The target was uracil phosphoribosyltransferase from Gammaproteobacteria.

Target sequence: MDEHEHGQNPHFDLPPNVTCFARTENAANSKRALYLEQLRNRELPYQEFRKTADKLFNRIADDMALQSIENEVILTPIFRAGLSLLPVFMQRITNSRLCSIGVKRNEETAMPEPYLFKVPPEVGDQAKFIILEPMIATAGTMCYSLGMLKQQGYNLNNIEIIAIFCALEAVNRLQKEYPEVHIHTEVVDPTLDDKKFIVPGCGDFGDRYFGT

Starting binder sequence: MRSPELAEQIDTLLELLATVGPNRPPFAQLLDQMLDEVEKGKMSQEEFQDFVQTFQIFAEQQRERNQ

The two are predicted to dock like this:
Amino acid sequence: MDEHEHGQNPHFDLPPNVTCFARTENAANSKRALYLEQLRNRELPYQEFRKTADKLFNRIADDMALQSIENEVILTPIFRAGLSLLPVFMQRITNSRLCSIGVKRNEETAMPEPYLFKVPPEVGDQAKFIILEPMIATAGTMCYSLGMLKQQGYNLNNIEIIAIFCALEAVNRLQKEYPEVHIHTEVVDPTLDDKKFIVPGCGDFGDRYFGT
Amino acid sequence: MRSPELAEQIDTLLELLATVGPNRPPFAQLLDQMLDEVEKGKMSQEEFQDFVQTFQIFAEQQRERNQ
């Protein structure tokens, strides 16, 4: 009942399509646990946040065996925060091309709408899309983005997501709506607050990374 | 669309693009996509300004890696 407060966060099961690096057997003994704790510190200056985030991105990239991918890779940052991951993964997958996604809420209709959706030409049916998005709270933007890729005819079994912070609600929603898509995340946090921010999270990842 | 502020931001991005060296093609593609969406009115001036800041970070990272 109250056994969780010293060993770990509260235990909850993750869907089968999620890899959570903070739960791996070597995570507590590595610098990744320190990097995660630093990102959660709301008082960390943006220059230090960015340096720490880049170190964590490199650890995630190391864990993903990217050099073994034989298919063409389409790196797919979701603007703006997803751009933070792009330099690390572009450097690791030097022959990748870019798909760019920007989604905003129409203030009159409350519906999502793209302000950017650019896929490179002549993408083969075996190409792997790797979507970059450091924070997935409700998964509304992610589900909309996956819907656009599906409408273009791309194979969802070849789509993976790289995140840093996911809410439990988000990963459960993605398992339900897009079970073909694999999610790699550093951590899954248990809840969202009333404004749909991830708790404990790190605040606004994009603002903290880019200094806005 | 052709405001003095936008023209200055475009000039800044072109100078930064010149400094990225052999990694220029993917960054040039991003710049073209952003400028097209600004001209169509789909991307606001403020969203484009955020892209300029992001691109400056990319350029700094590329220079550090090339050293």
């Amino acid at each position: 009942m109250d056994e969780h407060e010293h060993g770990q966060n509260p235990h909850f099961d993750l869907p089968p399509n999620v890899t959570c690096f903070a739960r791996t057997e070597n995570a507590a003994n590595s610098k990744r646990a320190l990097y995660l704790e630093q990102l959660r510190n709301r008082e960390l200056p943006y220059q230090e946040f960015r340096k720490t985030a880049d170190k964590l991105f490199n650890r995630i990239a190391d864990d993903m065996a990217l050099q073994s991918i034989e298919n063409e890779v389409i790196l797919t940052p979701i603007f703006r925060a997803g751009l933070s991951l792009l330099p690390v993964f572009m450097q690791r997958i030097t022959n990748s091309r870019l798909c760019s996604i920007g989604v905003k809420r129409n203030e009159e209709t409350a519906m999502p709408e793209p302000y950017l959706f650019k896929v490179p030409p002549e993408v083969g049916d075996q190409a792997k899309f790797i979507i970059l998005e450091p924070m997935i709270a409700t998964a509304g933007t992610m589900c909309y983005s996956l819907g656009m890729l599906k409408q273009q005819g791309y194979n969802l079994n070849n789509i993976e997501i790289i995140a840093i912070f996911c809410a439990l609600e988000a990963v459960n929603r993605l398992q339900k709506e897009y079970p073909e898509v694999h999610i790699h995340t550093e951590v899954v946090d248990p809840t969202l607050d009333d404004k749909k921010f991830i708790v404990p999270g790190c605040g606004d990842f994009g603002d903290r990374y880019f200094g806005t | 669309m052709r405001s003095p502020e936008l023209a200055e931001q475009i000039d800044t991005l072109l100078e930064l693009l010149a400094t990225v060296g052999p990694n220029r093609p993917p960054f040039a593609q991003l710049l073209d996509q952003m400028l097209d969406e600004v001209e169509k009115g789909k991307m606001s001036q403020e969203e484009f300004q955020d892209f300029v800041q992001t691109f400056q970070i990319f350029a700094e990272q590329q220079r550090e890696r090339n050293q």

Every structure and binding effect described here was computed, not measured.

## Step 1

The starting binder, the first incumbent, had no reliable pose and thus no assignable contacts. It received E to Q at position 37, I to T at 57 and R to G at 65. The set was predicted to reduce affinity and was dropped. No pose emerged to explain why.

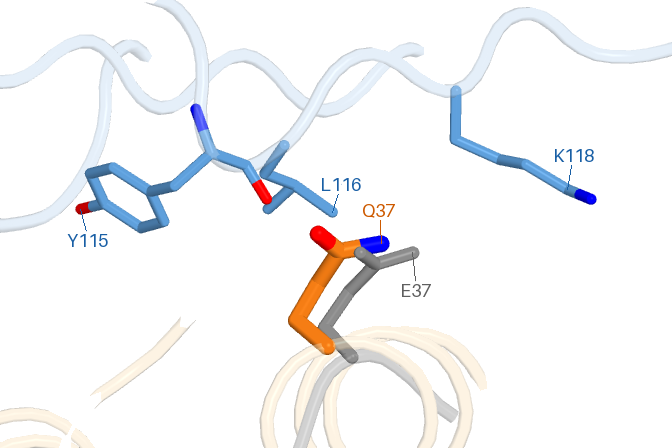
E to Q at binder position 37 near target Y115, L116 and K118, with the old side chain gray, the new orange and target residues blue. Here and below, any dashes link polar atoms that lie close in one sampled model; the description keeps to bonds found in a majority of the models.

## Step 2

The still unplaced binder received Q to M at position 33, E to D at 37 and R to K at 65. The prediction was a setback, again without a dependable pose, and the incumbent stayed.

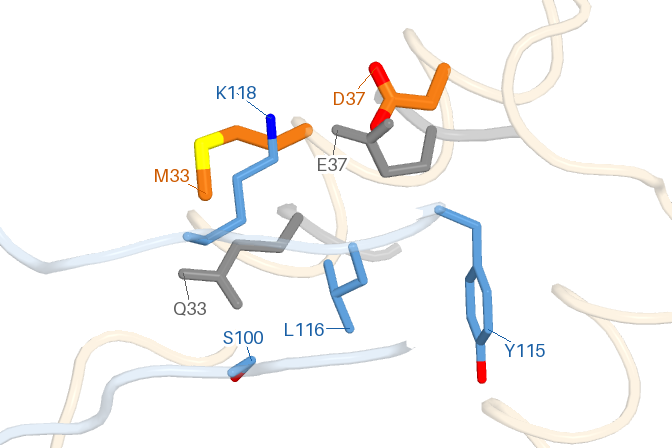
The substitutions at 33 and 37, with target S100, Y115, L116 and K118.

## Step 3

Three substitutions fell in helix 2, which had no established contacts: Q to E at position 33, M to L at 34 and E to S at 37. The variant was predicted to bind more strongly and became the incumbent.

A defined pose appeared. E33 hydrogen-bonded to target S100 and lay against K118, L34 met target F79, and S37 hydrogen-bonded to the target backbone at Y115. Together they plausibly anchored the helix on the target's strands.

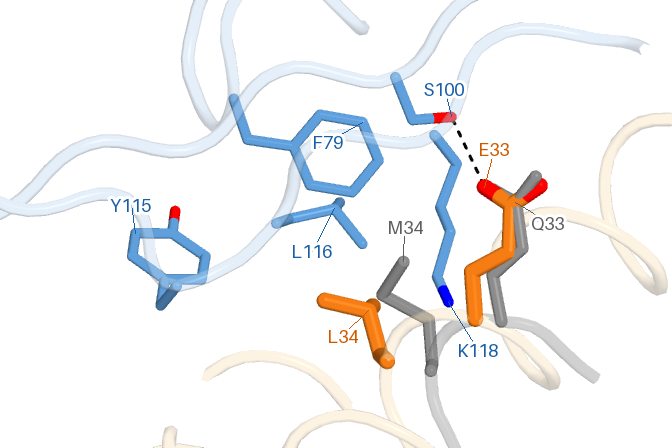
The substitutions at 33 and 34, with target F79, S100, Y115 and K118.

## Step 4

Helix 3 received E to Q at position 47, T to Y at 54 and Q to W at 61. E47 had formed a salt bridge with target K104, T54 had touched target R80 and F210, and Q61 had hydrogen-bonded to target D54 and Y209. The set was classed as sharply affinity-reducing in the model and discarded. The pose became uncertain, perhaps through the lost charge or crowding by two large rings.

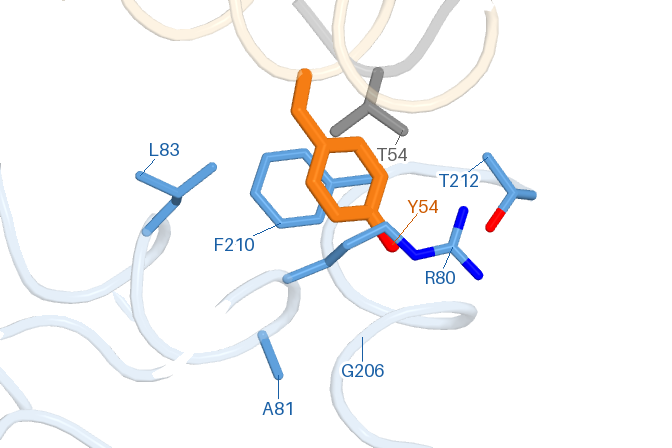
T to Y at 54, with target R80, L83 and F210.

## Step 5

The substitutions were K to I at position 42, T to A at 54 and Q to M at 62. K42 had contacted target K104 and Y115, T54 had hydrogen-bonded to target R80, and Q62 had grazed target P87. A large improvement was predicted, and all three were kept.

A54 nestled against target R80 and F210 without that hydrogen bond, M62 covered P87 and M90, and I42 made only glancing contact. Helix 2 gained packing on target L116 and Y115. Closer nonpolar fit may have helped, though no substitution was tested alone.

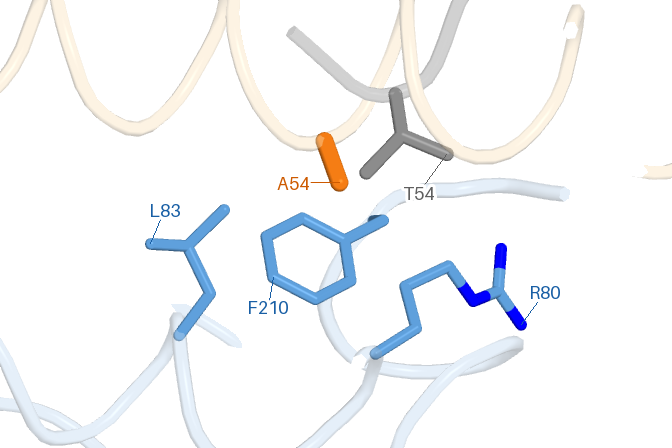
T to A at 54, with target R80, L83 and F210.

## Step 6

Next came D to Y at position 50, F to N at 51 and A to L at 54. All three old residues had touched target R80, with F51 also reaching F79 and Y115. Modelled binding was far weaker than the incumbent's, and the variant was rejected. No reliable pose remained, possibly because a buried ring was lost while its neighbours grew.

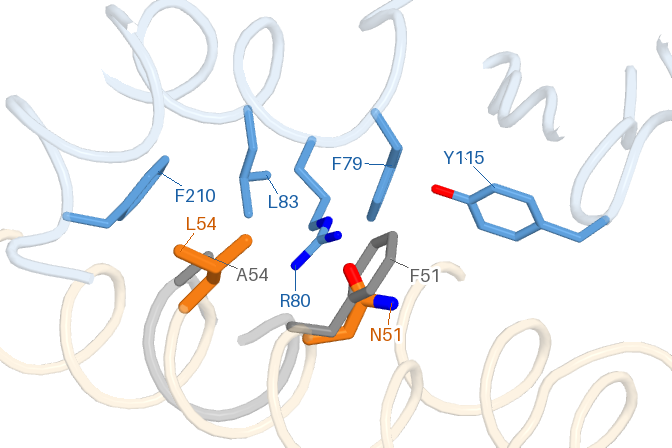
The substitutions at 51 and 54, with target F79, R80, Y115 and F210.

## Step 7

This step made E to L at position 33, I to L at 42 and M to S at 43. E33 had paired with target K118, I42 had brushed the strand around target Y115, and M43 had rested on that ring. The prediction was a steep loss of affinity, so the incumbent stood.

L33 still touched target L116 and K118 but could form no salt bridge. L42 met Y115, while S43 lost steady contact. The missing charge and smaller side chain were plausible causes.

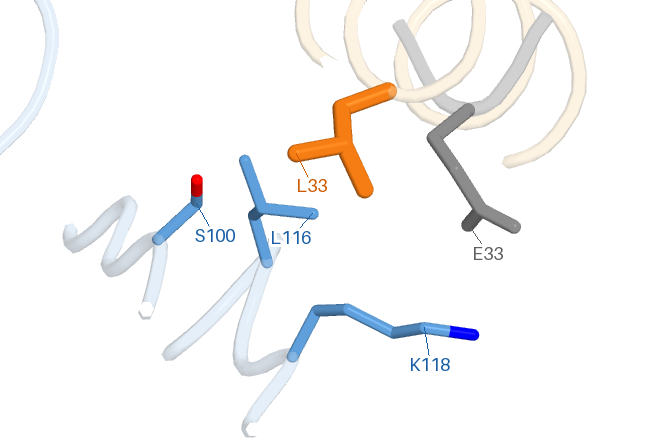
E to L at 33, with target L116 and K118 and the old binder overlaid on the new pose.

## Step 8

The substitutions were L to M at position 30, F to L at 55 and I to V at 57. L30 had touched target F79 and L116, F55 target F79 and L83, and I57 target R50 and F210. The computed result was a wash, and the incumbent remained. M30 and V57 kept their partners, and L55 retained L83, suggesting tolerance for similar hydrophobic residues.

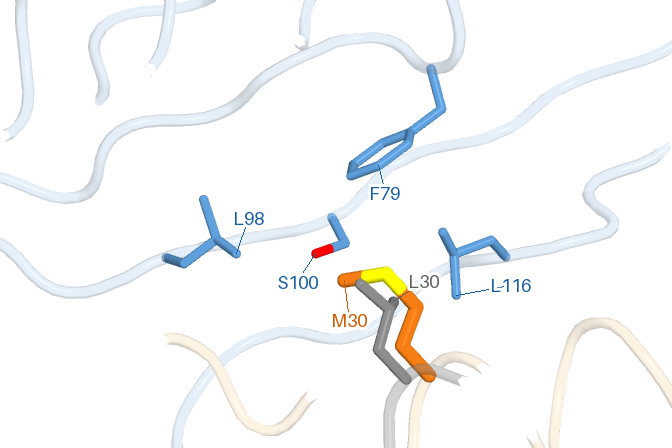
L to M at 30, with target F79 and L116.

## Step 9

The binder received M to L at position 43, Q to H at 53 and R to L at 65. M43 had lain on target Y115, Q53 had hydrogen-bonded to the target backbone at F210, and R65 had spanned target P87, V88 and Q91. The variant was expected to bind more strongly and replaced the incumbent.

L43 held target Y115, and H53 kept the hydrogen bond while adding packing on F210. L65 covered the same patch as arginine, with a backbone hydrogen bond to Q91. Leucine probably suited this largely nonpolar surface, though the gain belonged to the set.

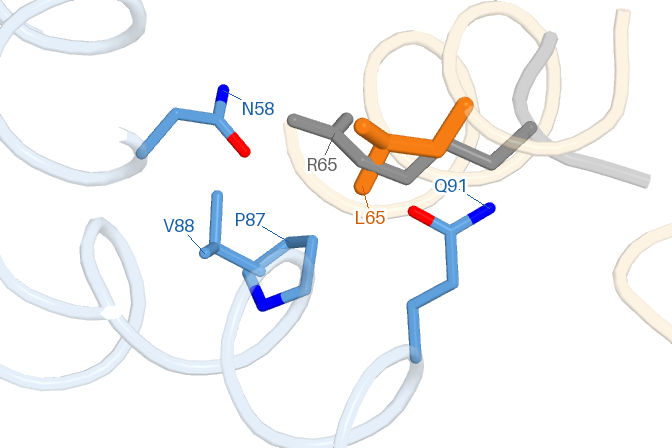
R to L at 65, with target P87, V88 and Q91.

## Step 10

This step introduced E to R at position 33, A to E at 54 and E to M at 60. E33 had paired with target K118, A54 had sat against target R80 and F210, and E60 had skimmed target R50. The set was predicted to be strongly affinity-reducing and was abandoned.

The binder adopted a different pose, with R33 pairing with target D54, E54 near target S100 and K118, and M60 free. Charge reversal and crowding may have disfavoured the earlier arrangement.

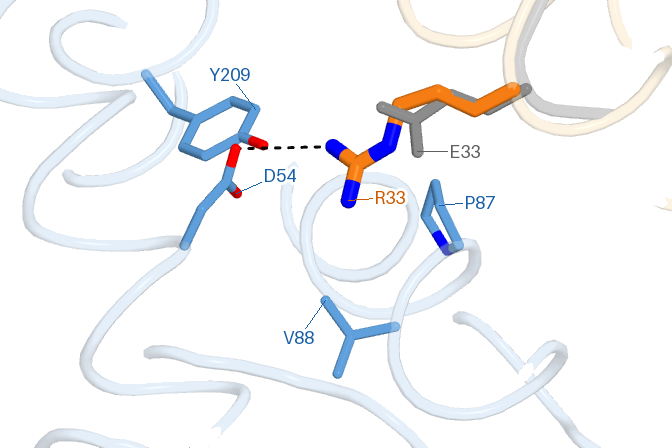
E to R at 33, with target D54 and P87 and the old binder overlaid on the new pose.

## Step 11

The substitutions were L to S at position 43, F to I at 51 and I to T at 57. L43 had touched target Y115, F51 target F79, R80 and Y115, and I57 target R50 and F210. A major setback was predicted, and none was retained. S43 made only faint contact, I51 lost R80 and T57 lost R50, consistent with too little hydrophobic bulk.

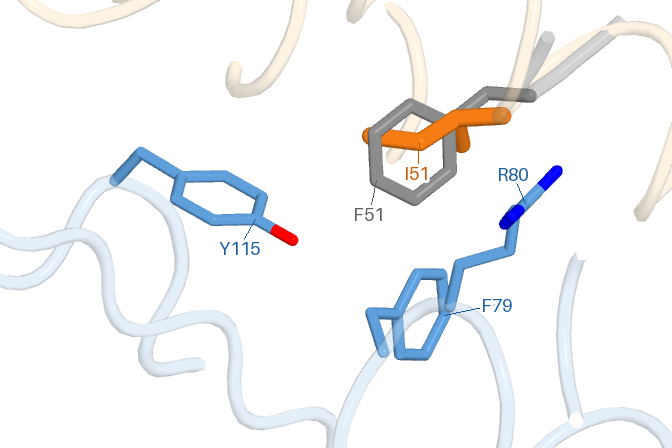
F to I at 51, with target F79, R80 and Y115.

## Step 12

Next were R to E at position 24, I to V at 42 and F to G at 55. R24 had grazed target M90, I42 had contacted target K104 and Y115, and F55 had covered target F79 and L83. Computed binding fell far below that of the incumbent, which stayed.

E24 and V42 preserved their contacts, whereas G55 scarcely reached L83. Glycine, which removes packing and destabilizes helices, was the likeliest cause.

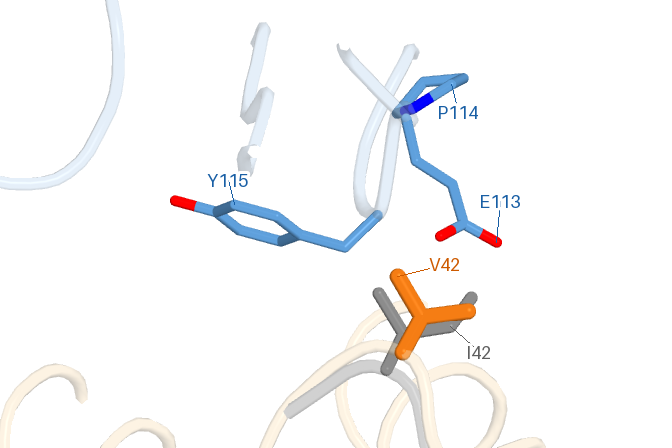
I to V at 42, with target E113, P114 and Y115.

## Step 13

Helix 3 received A to V at position 54, F to Y at 58 and E to Q at 60. A54 had touched target R80 and F210, F58 target L83, L86, P87 and M90, and E60 only the edge of target R50. The set was affinity-neutral in the model and was not adopted. V54 added L83 while Y58 lost L83 and M90, so small effects may have cancelled.

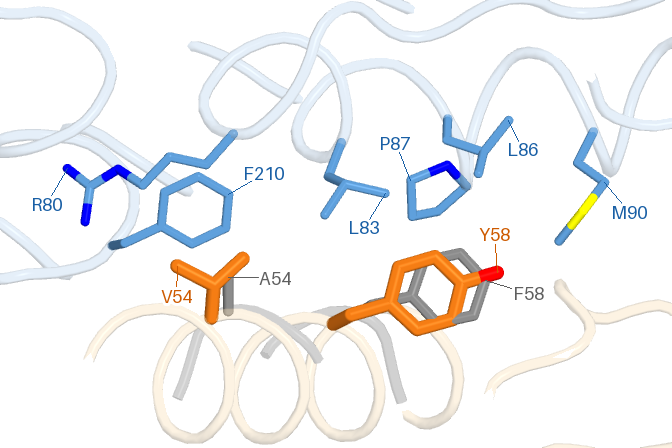
The substitutions at 54 and 58, with target R80, L83, P87 and F210.

## Step 14

The substitutions were A to M at position 54, Q to W at 61 and M to F at 62. A54 had adjoined target R80 and F210, Q61 had hydrogen-bonded to target D54, and M62 had rested on target P87. The prediction was a severe setback, leaving the incumbent in place.

M54 and F62 kept their partners, but W61 lost the hydrogen bond, and binder residues 53, 57 and 58 shed contacts. The added bulk may have unseated the helix.

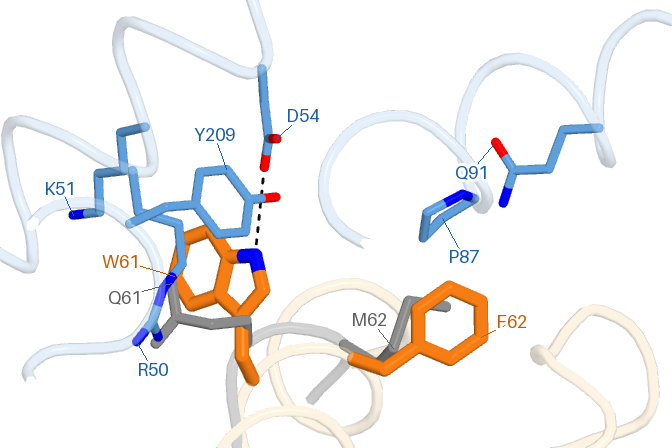
The substitutions at 61 and 62, with target R50, D54 and P87 and the old binder overlaid on the new pose.

## Step 15

This step made L to Y at position 30, E to L at 33 and F to W at 51. L30 had touched target L116, E33 had paired with target K118, and F51 had contacted target F79, R80 and Y115. The variant was predicted to bind less strongly and was set aside.

Y30 hydrogen-bonded to target S100 and W51 kept its partners, but the salt bridge vanished, and binder S37 and I42 stopped packing on target Y115. These losses apparently outweighed the gains.

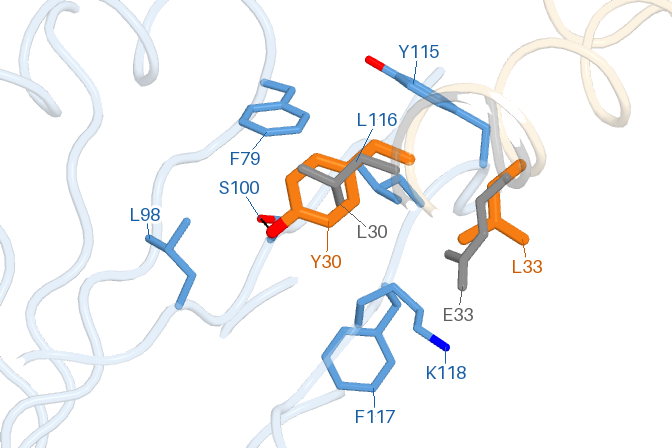
The substitutions at 30 and 33, with target F79, S100, L116 and K118.

## Step 16

The binder received R to H at position 2, E to D at 47 and Q to K at 61. R2 had made no lasting contact, E47 had paired with target K104, and Q61 had hydrogen-bonded to target D54. The set was predicted to be affinity-neutral, and the incumbent stood. H2 stayed free, D47 kept the salt bridge and K61 formed one with target D54, so polar pairing was apparently preserved.

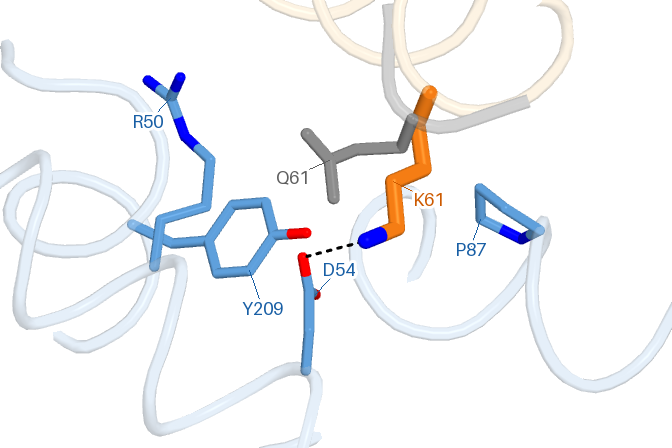
Q to K at 61, with target R50, D54 and P87.

## What the predictions favored

The best design combined the substitutions of steps 3, 5 and 9. It had a confidently modelled interface and far stronger predicted binding than the start.

Final sequence: MRSPELAEQIDTLLELLATVGPNRPPFAQLLDELLDSVEKGILSQEEFQDFVHAFQIFAEQMRELNQ

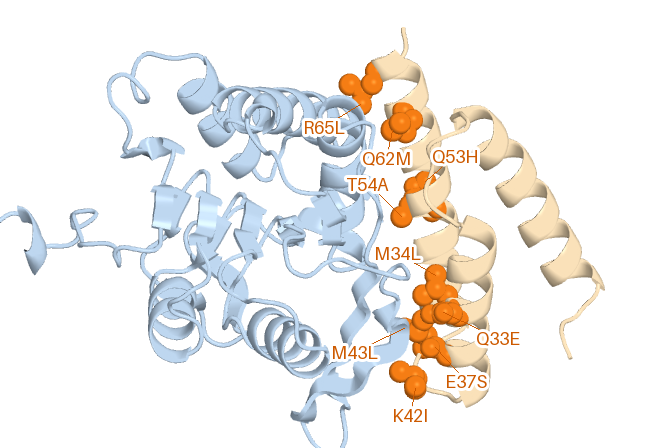
The final complex, with the target pale blue, the binder pale orange and side chains differing from the start as orange spheres.

Because substitutions came in groups, each preference is an inference. The predictions favored a hydrophobic face on binder helix 3: F51 against target F79, R80 and Y115, F55 or leucine against L83, I57 or valine against F210, and F58, M62 and L65 around P87. Binder position 54 suited a small residue, alanine or valine, beside target R80 and F210. Target Y115 was best covered by nonpolar residues at binder positions 34, 42 and 43, with S37 bonding to its backbone.

The favored polar partners were glutamate at 33 for target K118, an acid at 47 for K104, histidine at 53 for the F210 backbone, and glutamine or lysine at 61 for D54. The substitutions to avoid, all found in variants predicted to bind worse, were large residues at 54, tryptophan at 61, loss of the acid at 33, replacement of F51, serine at 43, glycine at 55 and threonine at 57.